# Design review: a nanobody against a Pedobacter penicillinase repressor

An aspartate on one helix of the target stood out in this site, as the meeting point for an arginine, a serine and two valines of the starting binder. The target was the penicillinase repressor from Pedobacter sp. BMA, and the binder was a 122-residue nanobody (VHH). Nothing here was measured in an experiment; structures and binding effects alike were computed.

Target sequence: MLKNKFNRIEMQILEALWIQENLLSRDILENVNSSKIAYSTLSMSLRLLENKGFISHRKVNNAFHYYAILKKEDYLVSLIKGILDGHFSSNQDELINYIH

Starting nanobody: QVQLVESGGGSAQPGGSLRLSCAVSGSISSIVTMGWFRQAPGKQRELVARISSVTRKINYADSVKGRFTISRDNGWNTVYLQSNSLKPEDSAVYYCNVLDFLPSTGEIHAYWGQGTQVTVSS

Here is the predicted structure of the unmutated complex.
């Protein structure tokens, strides 16, 4: 059993892969560049996310192209549903009124 | 505790079929996805197929598209992989995977089965 609460770097990786499927490691590094991390830190994060089943890769021309297994909609809708069910009795109108 | 139990593996001739099943039991909160991965000796684990409970979208690896079909029961307690037109390249240990969302923590928990062997004669 693998548990995961995404840290900042992990979320940046997922967000990059939600925008563009099939990114090389160096393209992902450019997308998380504002975090000024080393390539080795990125590689470790990619490996951990892959071992947990949140991302995967395919090998094209001797290079790994990464893609997300956990899709954006899967993640975000799950979060919203959790809030709705936990605090608004599964009533969408109540949630909408609260944030209006 | 969450348990994933695969069944339906075994030996097949090229062109044959196998149907894999994965029963999910225990304290599941909110299924996000169910899927099948496989790992052949000396290779990395790869996605075979996934299905989202949220969007109902299905994704297949290119290598199995048109030959394999993922499905599930109405209650999301069992996920299936109908594996037709089997090739020796499909020989691997097949793992069931579930991604579960825990509203109390906001975490996504990944669960893996122990795996079931599929062997296709060459």
């Amino acid at each position: 059993m693998l548990k995961n609460k995404f840290n900042r770097i992990e979320m940046q990786i997922l967000e990059a892969l939600w925008i563009q499927e099939n990114l090389l490691s160096r393209d992902i590094l450019e997308n998380v560049n504002s975090s000024k991390i080393a390539y080795s830190t990125l590689s470790m994060s990619l490996r951990l996310l892959e071992n947990k089943g949140f991302i995967s890769h395919r090998k094209v021309n001797n290079a790994f192209h990464y893609y997300a297994i956990l899709k954006k909609e899967d993640y975000l809708v799950s979060l919203i549903k959790g809030i709705l069910d936990g605090h608004f009795s599964s009533n969408q109108d109540e949630l909408i009124n609260y944030i209006h | 505790q969450v348990q994933l139990v695969e069944s339906g593996g075994g030996s097949a001739q090229p062109g044959g079929s196998l149907r894999l099943s994965c029963a999910v039991s225990g304290s599941i909160s909110s299924i996000v996805t169910m899927g099948w991965f496989r790992q052949a000796p000396g290779k990395q684990r790869e996605l075979v197929a996934r299905i989202s409970s949220v969007t109902r979208k299905i994704n297949y690896a290119d290598s199995v598209k048109g030959r394999f079909t993922i499905s599930r029961d109405n209650g999301w307690n069992t996920v299936y992989l109908q594996s037709n037109s089997l090739k020796p390249e499909d020989s691997a240990v097949y793992y069931c995977n579930v991604l579960d969302f825990l509203p109390s923590t906001g975490e996504i928990h990944a669960y893996w089965g122990q795996g079931t062997q599929v062997t296709v004669s060459s």

Numbering is sequential along each chain and follows no antibody scheme. The aspartate was target Asp74, reached from the binder's first two antigen-binding loops, CDR1 and CDR2. The third, CDR3, covered target Phe54, Leu70 and Tyr75, while the framework lay against target Gly53, His57, Tyr67 and Ile69. Each candidate was made from, and compared with, the baseline, meaning the best design up to that point.

## 1. I31D

Carrying I31D in CDR1, the binder was predicted to bind better than the starting design. Ile31 had no lasting contact with the target, whereas Asp31 formed a salt bridge with target Lys81. Binder Thr55 also engaged target Asp74, and binder Lys57 paired with target Glu73, although some contacts elsewhere lapsed. Better charge pairing probably accounted for the gain, and this candidate became the baseline.

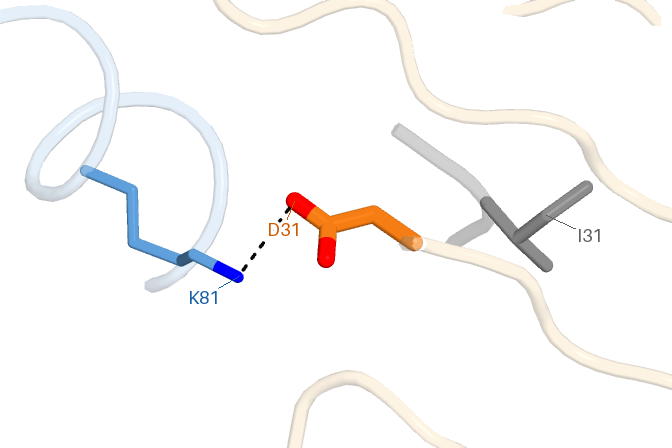
I31D is shown with target Lys81, with the old side chain in gray, the new one in orange and the target residue in blue. In every panel, a dashed line is a polar contact in that particular model; only those that persist from model to model count as bonds in the text.

## 2. T33D

Within CDR1, T33D did not appreciably alter computed affinity. Thr33 had only grazed target Asp74, and Asp33 put a like charge close to it. A new hydrogen bond from binder Asp31 to target Ser78 may have helped offset the repulsion. The mutation was not kept.

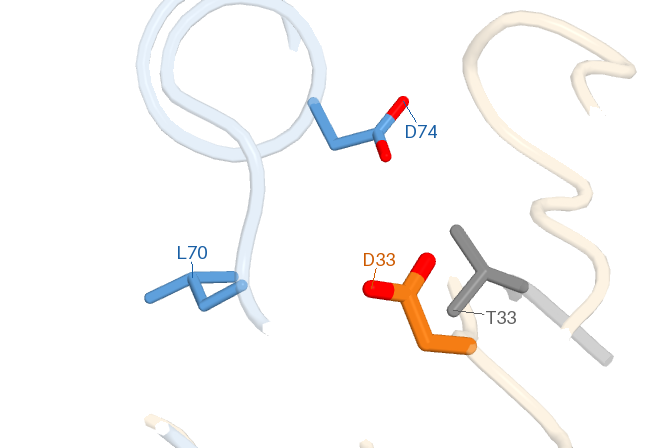
T33D is shown with target Leu70 and Asp74.

## 3. S104P

All told, the S104P variant was predicted to bind more weakly. Ser104 in CDR3 had made no consistent contact, while Pro104 rested against target Gly82. The added contact did not explain the decline, though proline restricts the backbone and may have suited this part of the loop poorly. Ser104 stayed.

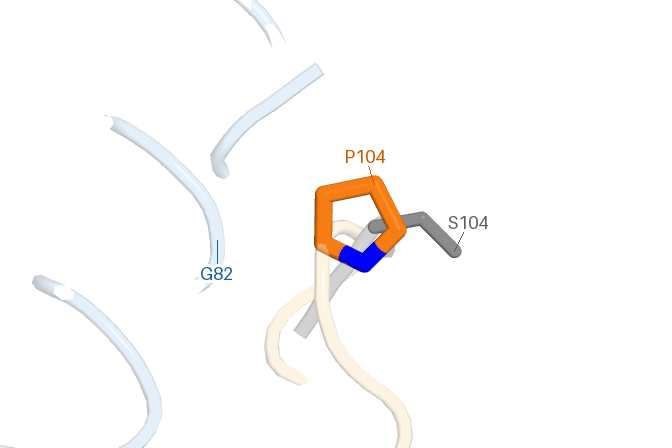
S104P is shown with target Gly82.

## 4. K57R

In silico, K57R in CDR2 left affinity about where it was. Arg57 kept the salt bridge that Lys57 had made with target Glu73 and added some packing against the same residue. Either positive side chain apparently served, and the baseline retained lysine.

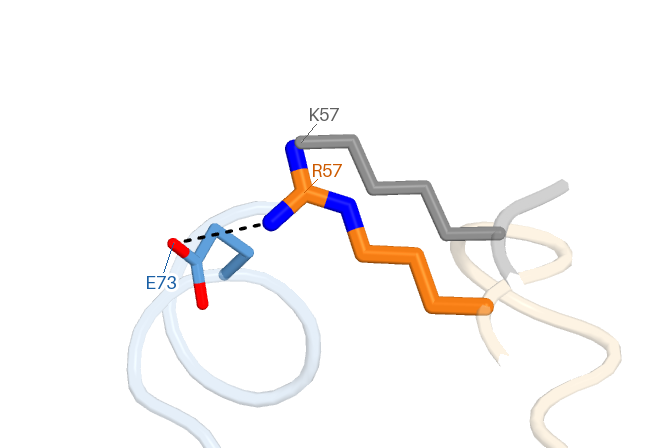
K57R is shown with target Glu73.

## 5. I108L

With I108L in CDR3, modelled binding was impaired relative to the baseline. Ile108 had nestled among target Phe6, Phe54, Leu70 and Tyr75, but Leu108 reached only Phe54. The two side chains are the same size and branch at different points, so this hydrophobic patch seemed sensitive to shape. The mutation was dropped.

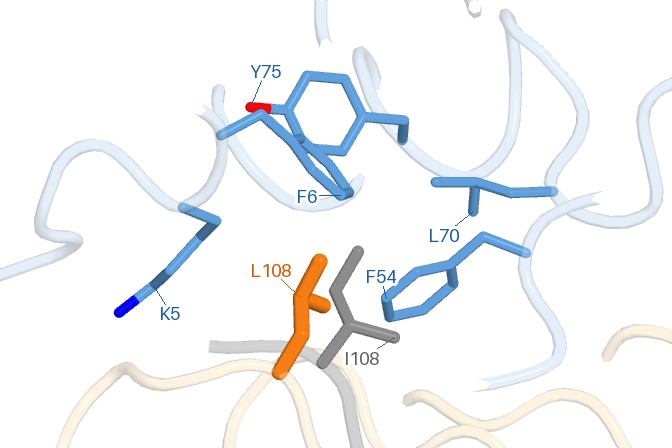
I108L is shown with target Lys5, Phe6, Phe54, Leu70 and Tyr75.

## 6. G106V

Within CDR3, G106V decreased predicted affinity. Gly106 had merely brushed target Lys5, and Val106 leaned on target Leu79. That hydrophobic contact offered no reason for a loss; perhaps the loop needed a backbone shape that glycine adopts more easily. Gly106 was retained.

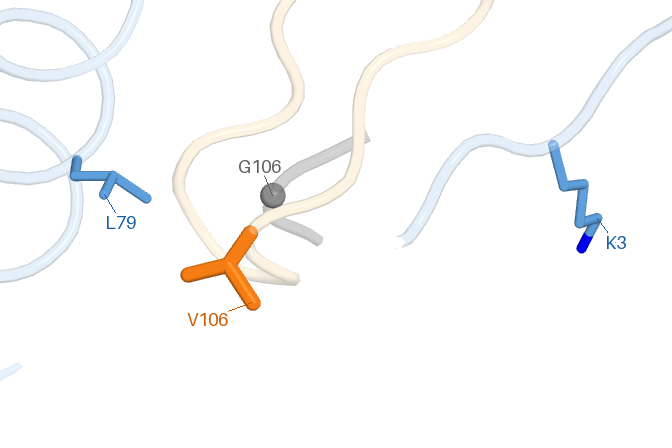
G106V is shown with target Lys3 and Leu79.

## 7. F101R

Overall, the F101R variant was expected to bind far more weakly. Phe101 in CDR3 had lain across target Leu70, Asp74 and Ser78, and with arginine there the binder could not be placed reliably on the target. Despite the nearby acid, a flexible, charged side chain was presumably a poor replacement for a flat ring. The baseline stood.

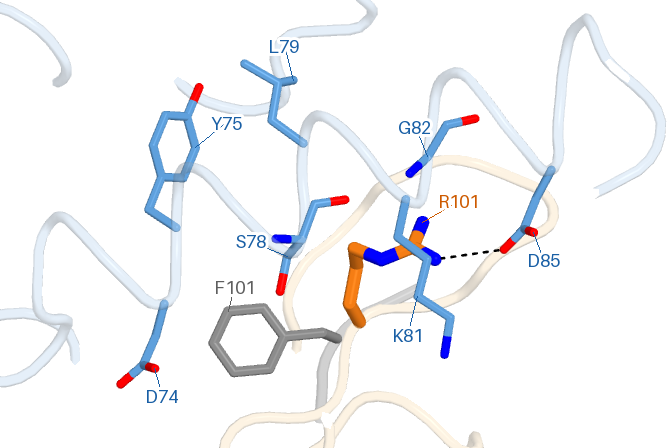
F101R is shown with target residues including Asp74, Tyr75, Ser78 and Leu79.

## 8. V54Y and G106W

In silico, V54Y in CDR2 together with G106W in CDR3 lowered affinity sharply. Binder Val54 had sat against target Asp74 and Val77, and binder Gly106 had scarcely met target Lys5. The variant gave no trustworthy complex. Either large ring might have crowded the interface, but their effects could not be separated, and neither was kept.

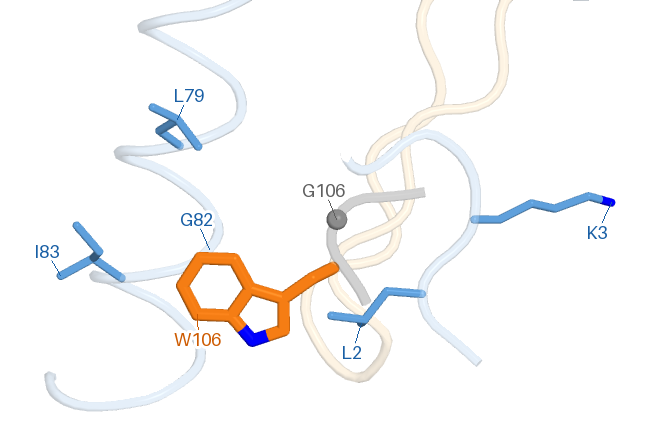
G106W is shown with target Leu2, Lys3, Leu79, Gly82 and Ile83.

## 9. V54I and I108V

Carrying V54I in CDR2 and I108V in CDR3, the binder improved on the baseline in predicted binding. Ile54 touched target Asp74 and Val77, as valine had. Val108 held on to target Phe6, Phe54 and Tyr75 but gave up Leu70, while binder Phe101 gained target Tyr75. Both mutations preserved branching next to the backbone and may have refined the fit. This comparison alone could not apportion the credit, and both entered the baseline.

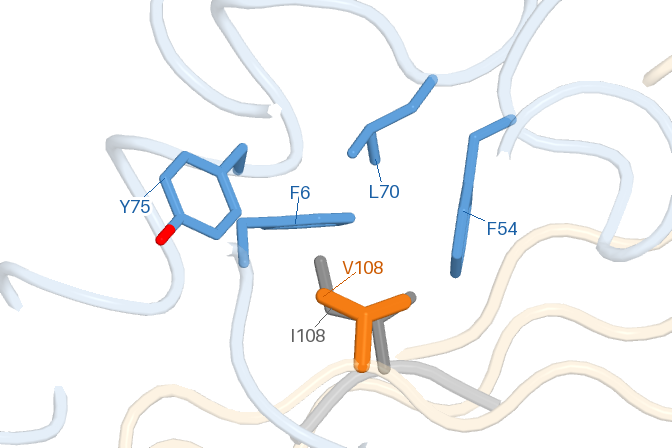
I108V is shown with target Phe6, Phe54, Leu70 and Tyr75.

## 10. I54V

Within CDR2, the reversion I54V decreased computed affinity. Both side chains contacted target Asp74 and Val77, and new CDR3 contacts with the target's N-terminus did not make up the difference. Because binder Val108 remained, this candidate isolated a contribution from Ile54, whose extra carbon plausibly filled the space better. Whether I108V itself helped was left open. Ile54 stayed.

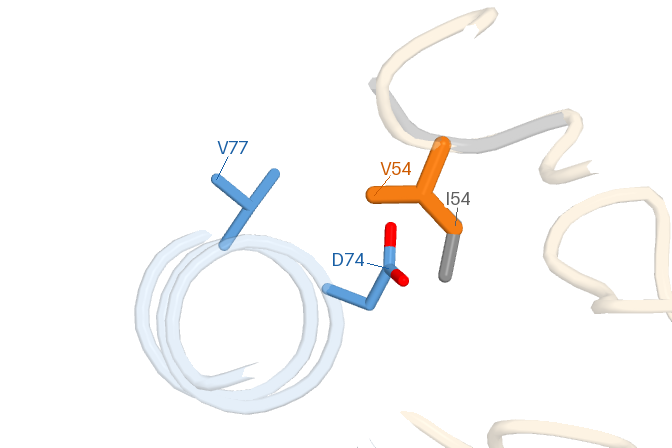
I54V is shown with target Asp74 and Val77.

## 11. S52H and K57D

All told, the variant with S52H and K57D, both in CDR2, was predicted to bind far more weakly. Ser52 had hydrogen-bonded to target Asp74 and Lys57 had paired with target Glu73; afterwards, no dependable binding arrangement emerged. Histidine may have been too bulky, and aspartate may have been repelled by Glu73, but neither could be blamed alone. Both were discarded.

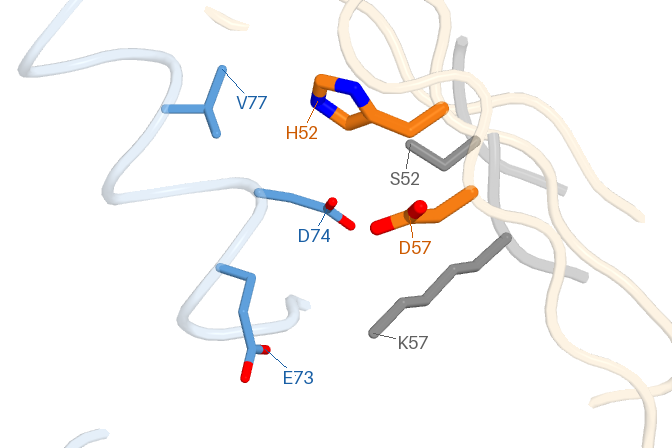
S52H and K57D are shown with target Glu73, Asp74 and Val77.

## 12. S52G

In silico, S52G on its own lowered affinity greatly. Glycine removed the hydroxyl through which binder Ser52 had bonded to target Asp74, and the binder's position became uncertain. That bond was probably important, although added flexibility in CDR2 could also have contributed. Serine was retained.

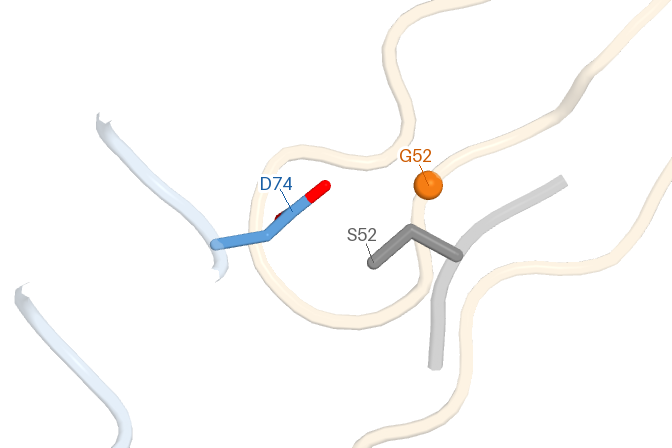
S52G is shown with target Asp74.

## 13. F101P and T105D

With F101P and T105D in CDR3, modelled binding was severely impaired relative to the baseline. Phe101 had covered target Leu70, Asp74, Tyr75 and Ser78, of which Pro101 kept only Leu70. Thr105 had skimmed target Lys5, and Asp105 found no stable partner. The binder also shifted on the target, and its Val108 lost contact with target Phe54. Losing the ring was a plausible cause, consistent with F101R, but T105D was not tested separately. Neither went forward.

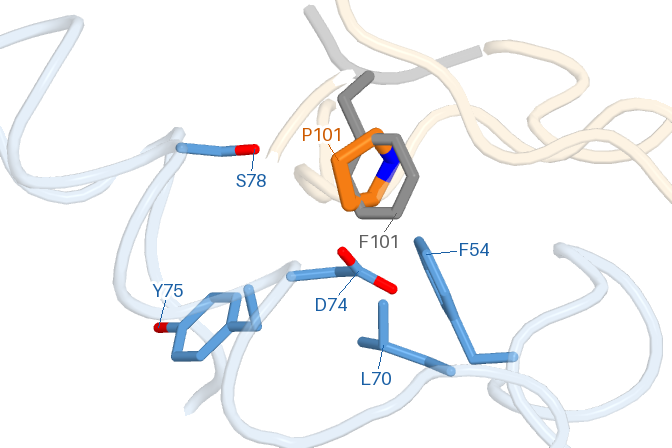
F101P is shown with target Phe54, Leu70, Asp74, Tyr75 and Ser78, with the old binder laid onto the new pose.

## 14. D31L

Within CDR1, D31L decreased predicted affinity. Asp31 had packed against target Lys81 and formed a salt bridge with it, while Leu31, like the original isoleucine, made no persistent contact. Binder Thr55 also let go of target Asp74, and the framework contacts rearranged. This supported the inference that position 31 benefited from a negative charge, and Asp31 stayed.

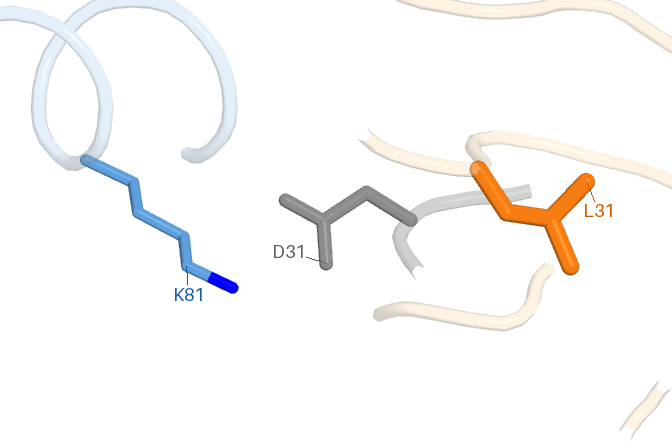
D31L is shown with target Lys81.

## 15. L99H

Overall, the L99H variant was expected to bind more strongly. Leu99 in CDR3 had rested on target Phe54 and Leu70. His99 lay against target Gly53 and Phe54 and hydrogen-bonded to the backbone of target Lys52. Histidine can both pack and make polar bonds, which likely suited a spot where available backbone bordered an aromatic ring. Hydrogen bonds also appeared from binder Asp31 to target Ser78 and from binder Gln44 to the backbone of target His57. The mutation joined the baseline.

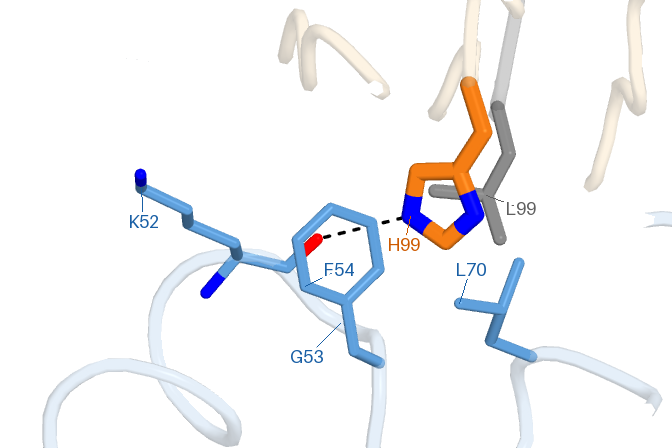
L99H is shown with target Lys52, Gly53, Phe54 and Leu70.

## 16. S52T

In silico, S52T in CDR2 lowered affinity. Thr52 preserved serine's hydrogen bond to target Asp74 and added packing there, but binder Asp31 lost its bond to target Ser78. The extra methyl group may have nudged the neighboring loops out of position. Serine remained.

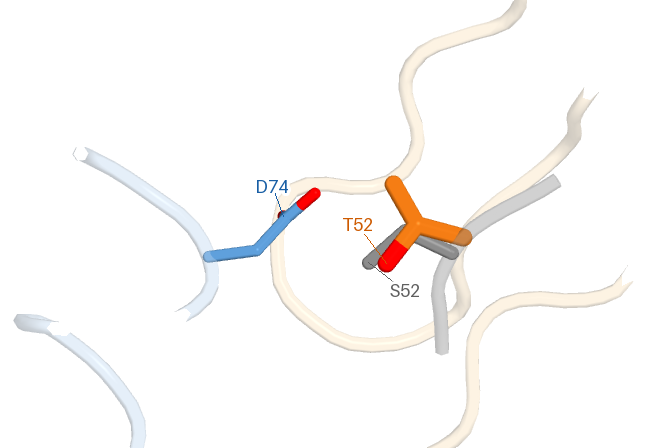
S52T is shown with target Asp74.

## 17. R50F and S52K

Carrying R50F and S52K in CDR2, the binder fell far below the baseline in predicted binding. Arg50 had formed a salt bridge with target Asp74 and Ser52 a hydrogen bond, and the variant had no credible bound position. Lysine apparently could not stand in for that arrangement, although the share of each mutation was unknown. Neither was kept.

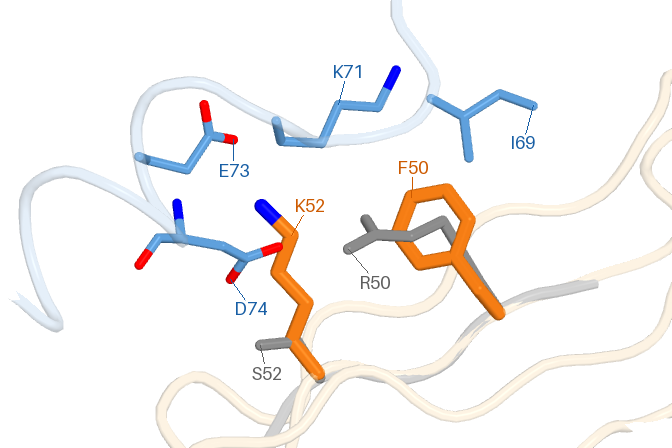
S52K and R50F are shown with target Ile69, Lys71, Glu73 and Asp74, with the variant laid onto the earlier design's pose.

## The resulting design

The best design overall was candidate 15, which carried I31D, V54I, L99H and I108V. It was predicted to bind far better than the starting nanobody, with moderate confidence in the modelled interface.

Final sequence: QVQLVESGGGSAQPGGSLRLSCAVSGSISSDVTMGWFRQAPGKQRELVARISSITRKINYADSVKGRFTISRDNGWNTVYLQSNSLKPEDSAVYYCNVHDFLPSTGEVHAYWGQGTQVTVSS

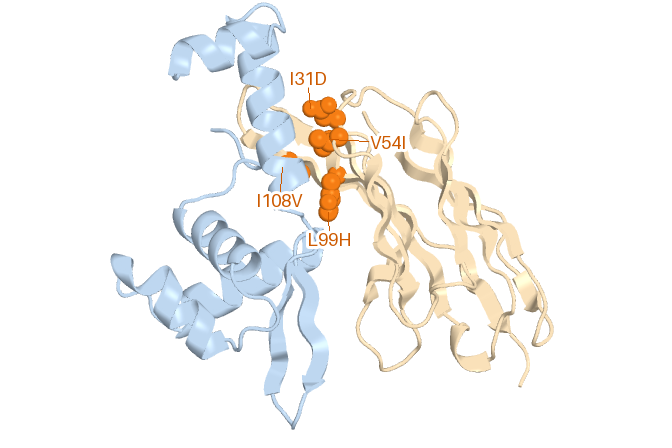
The whole final complex is shown with the target in pale blue, the binder in pale orange and the side chains that differ from the start as orange spheres.

## What this target wants from a binder

The predictions favored a closely fitted polar arrangement around target Asp74, supplied by binder Arg50, Ser52 and Thr55. Serine seemed to offer both the size and the hydroxyl needed at position 52, since glycine and threonine each did worse. Beside it, binder position 54 preferred isoleucine to valine. Along the same target helix, complementary charges were favored: binder Asp31 opposite Lys81, and lysine or arginine at binder position 57 opposite Glu73.

On the hydrophobic patch of target Phe6, Phe54, Leu70 and Tyr75, the predictions favored the ring of binder Phe101 and a β-branched valine or isoleucine at position 108. At the edge of the patch, they preferred binder His99, which could also bond to the target backbone.

They argued against leucine at binder positions 31 and 108, proline at 104, valine in place of Gly106, and removing the ring at 101. Paired mutations that put large aromatics at 54 and 106, or replaced the binder's partners for target Glu73 and Asp74, fared especially poorly. Added contacts alone did not reliably improve predicted binding; the favored designs matched the target's charges while preserving the fit around Asp74 and the hydrophobic patch.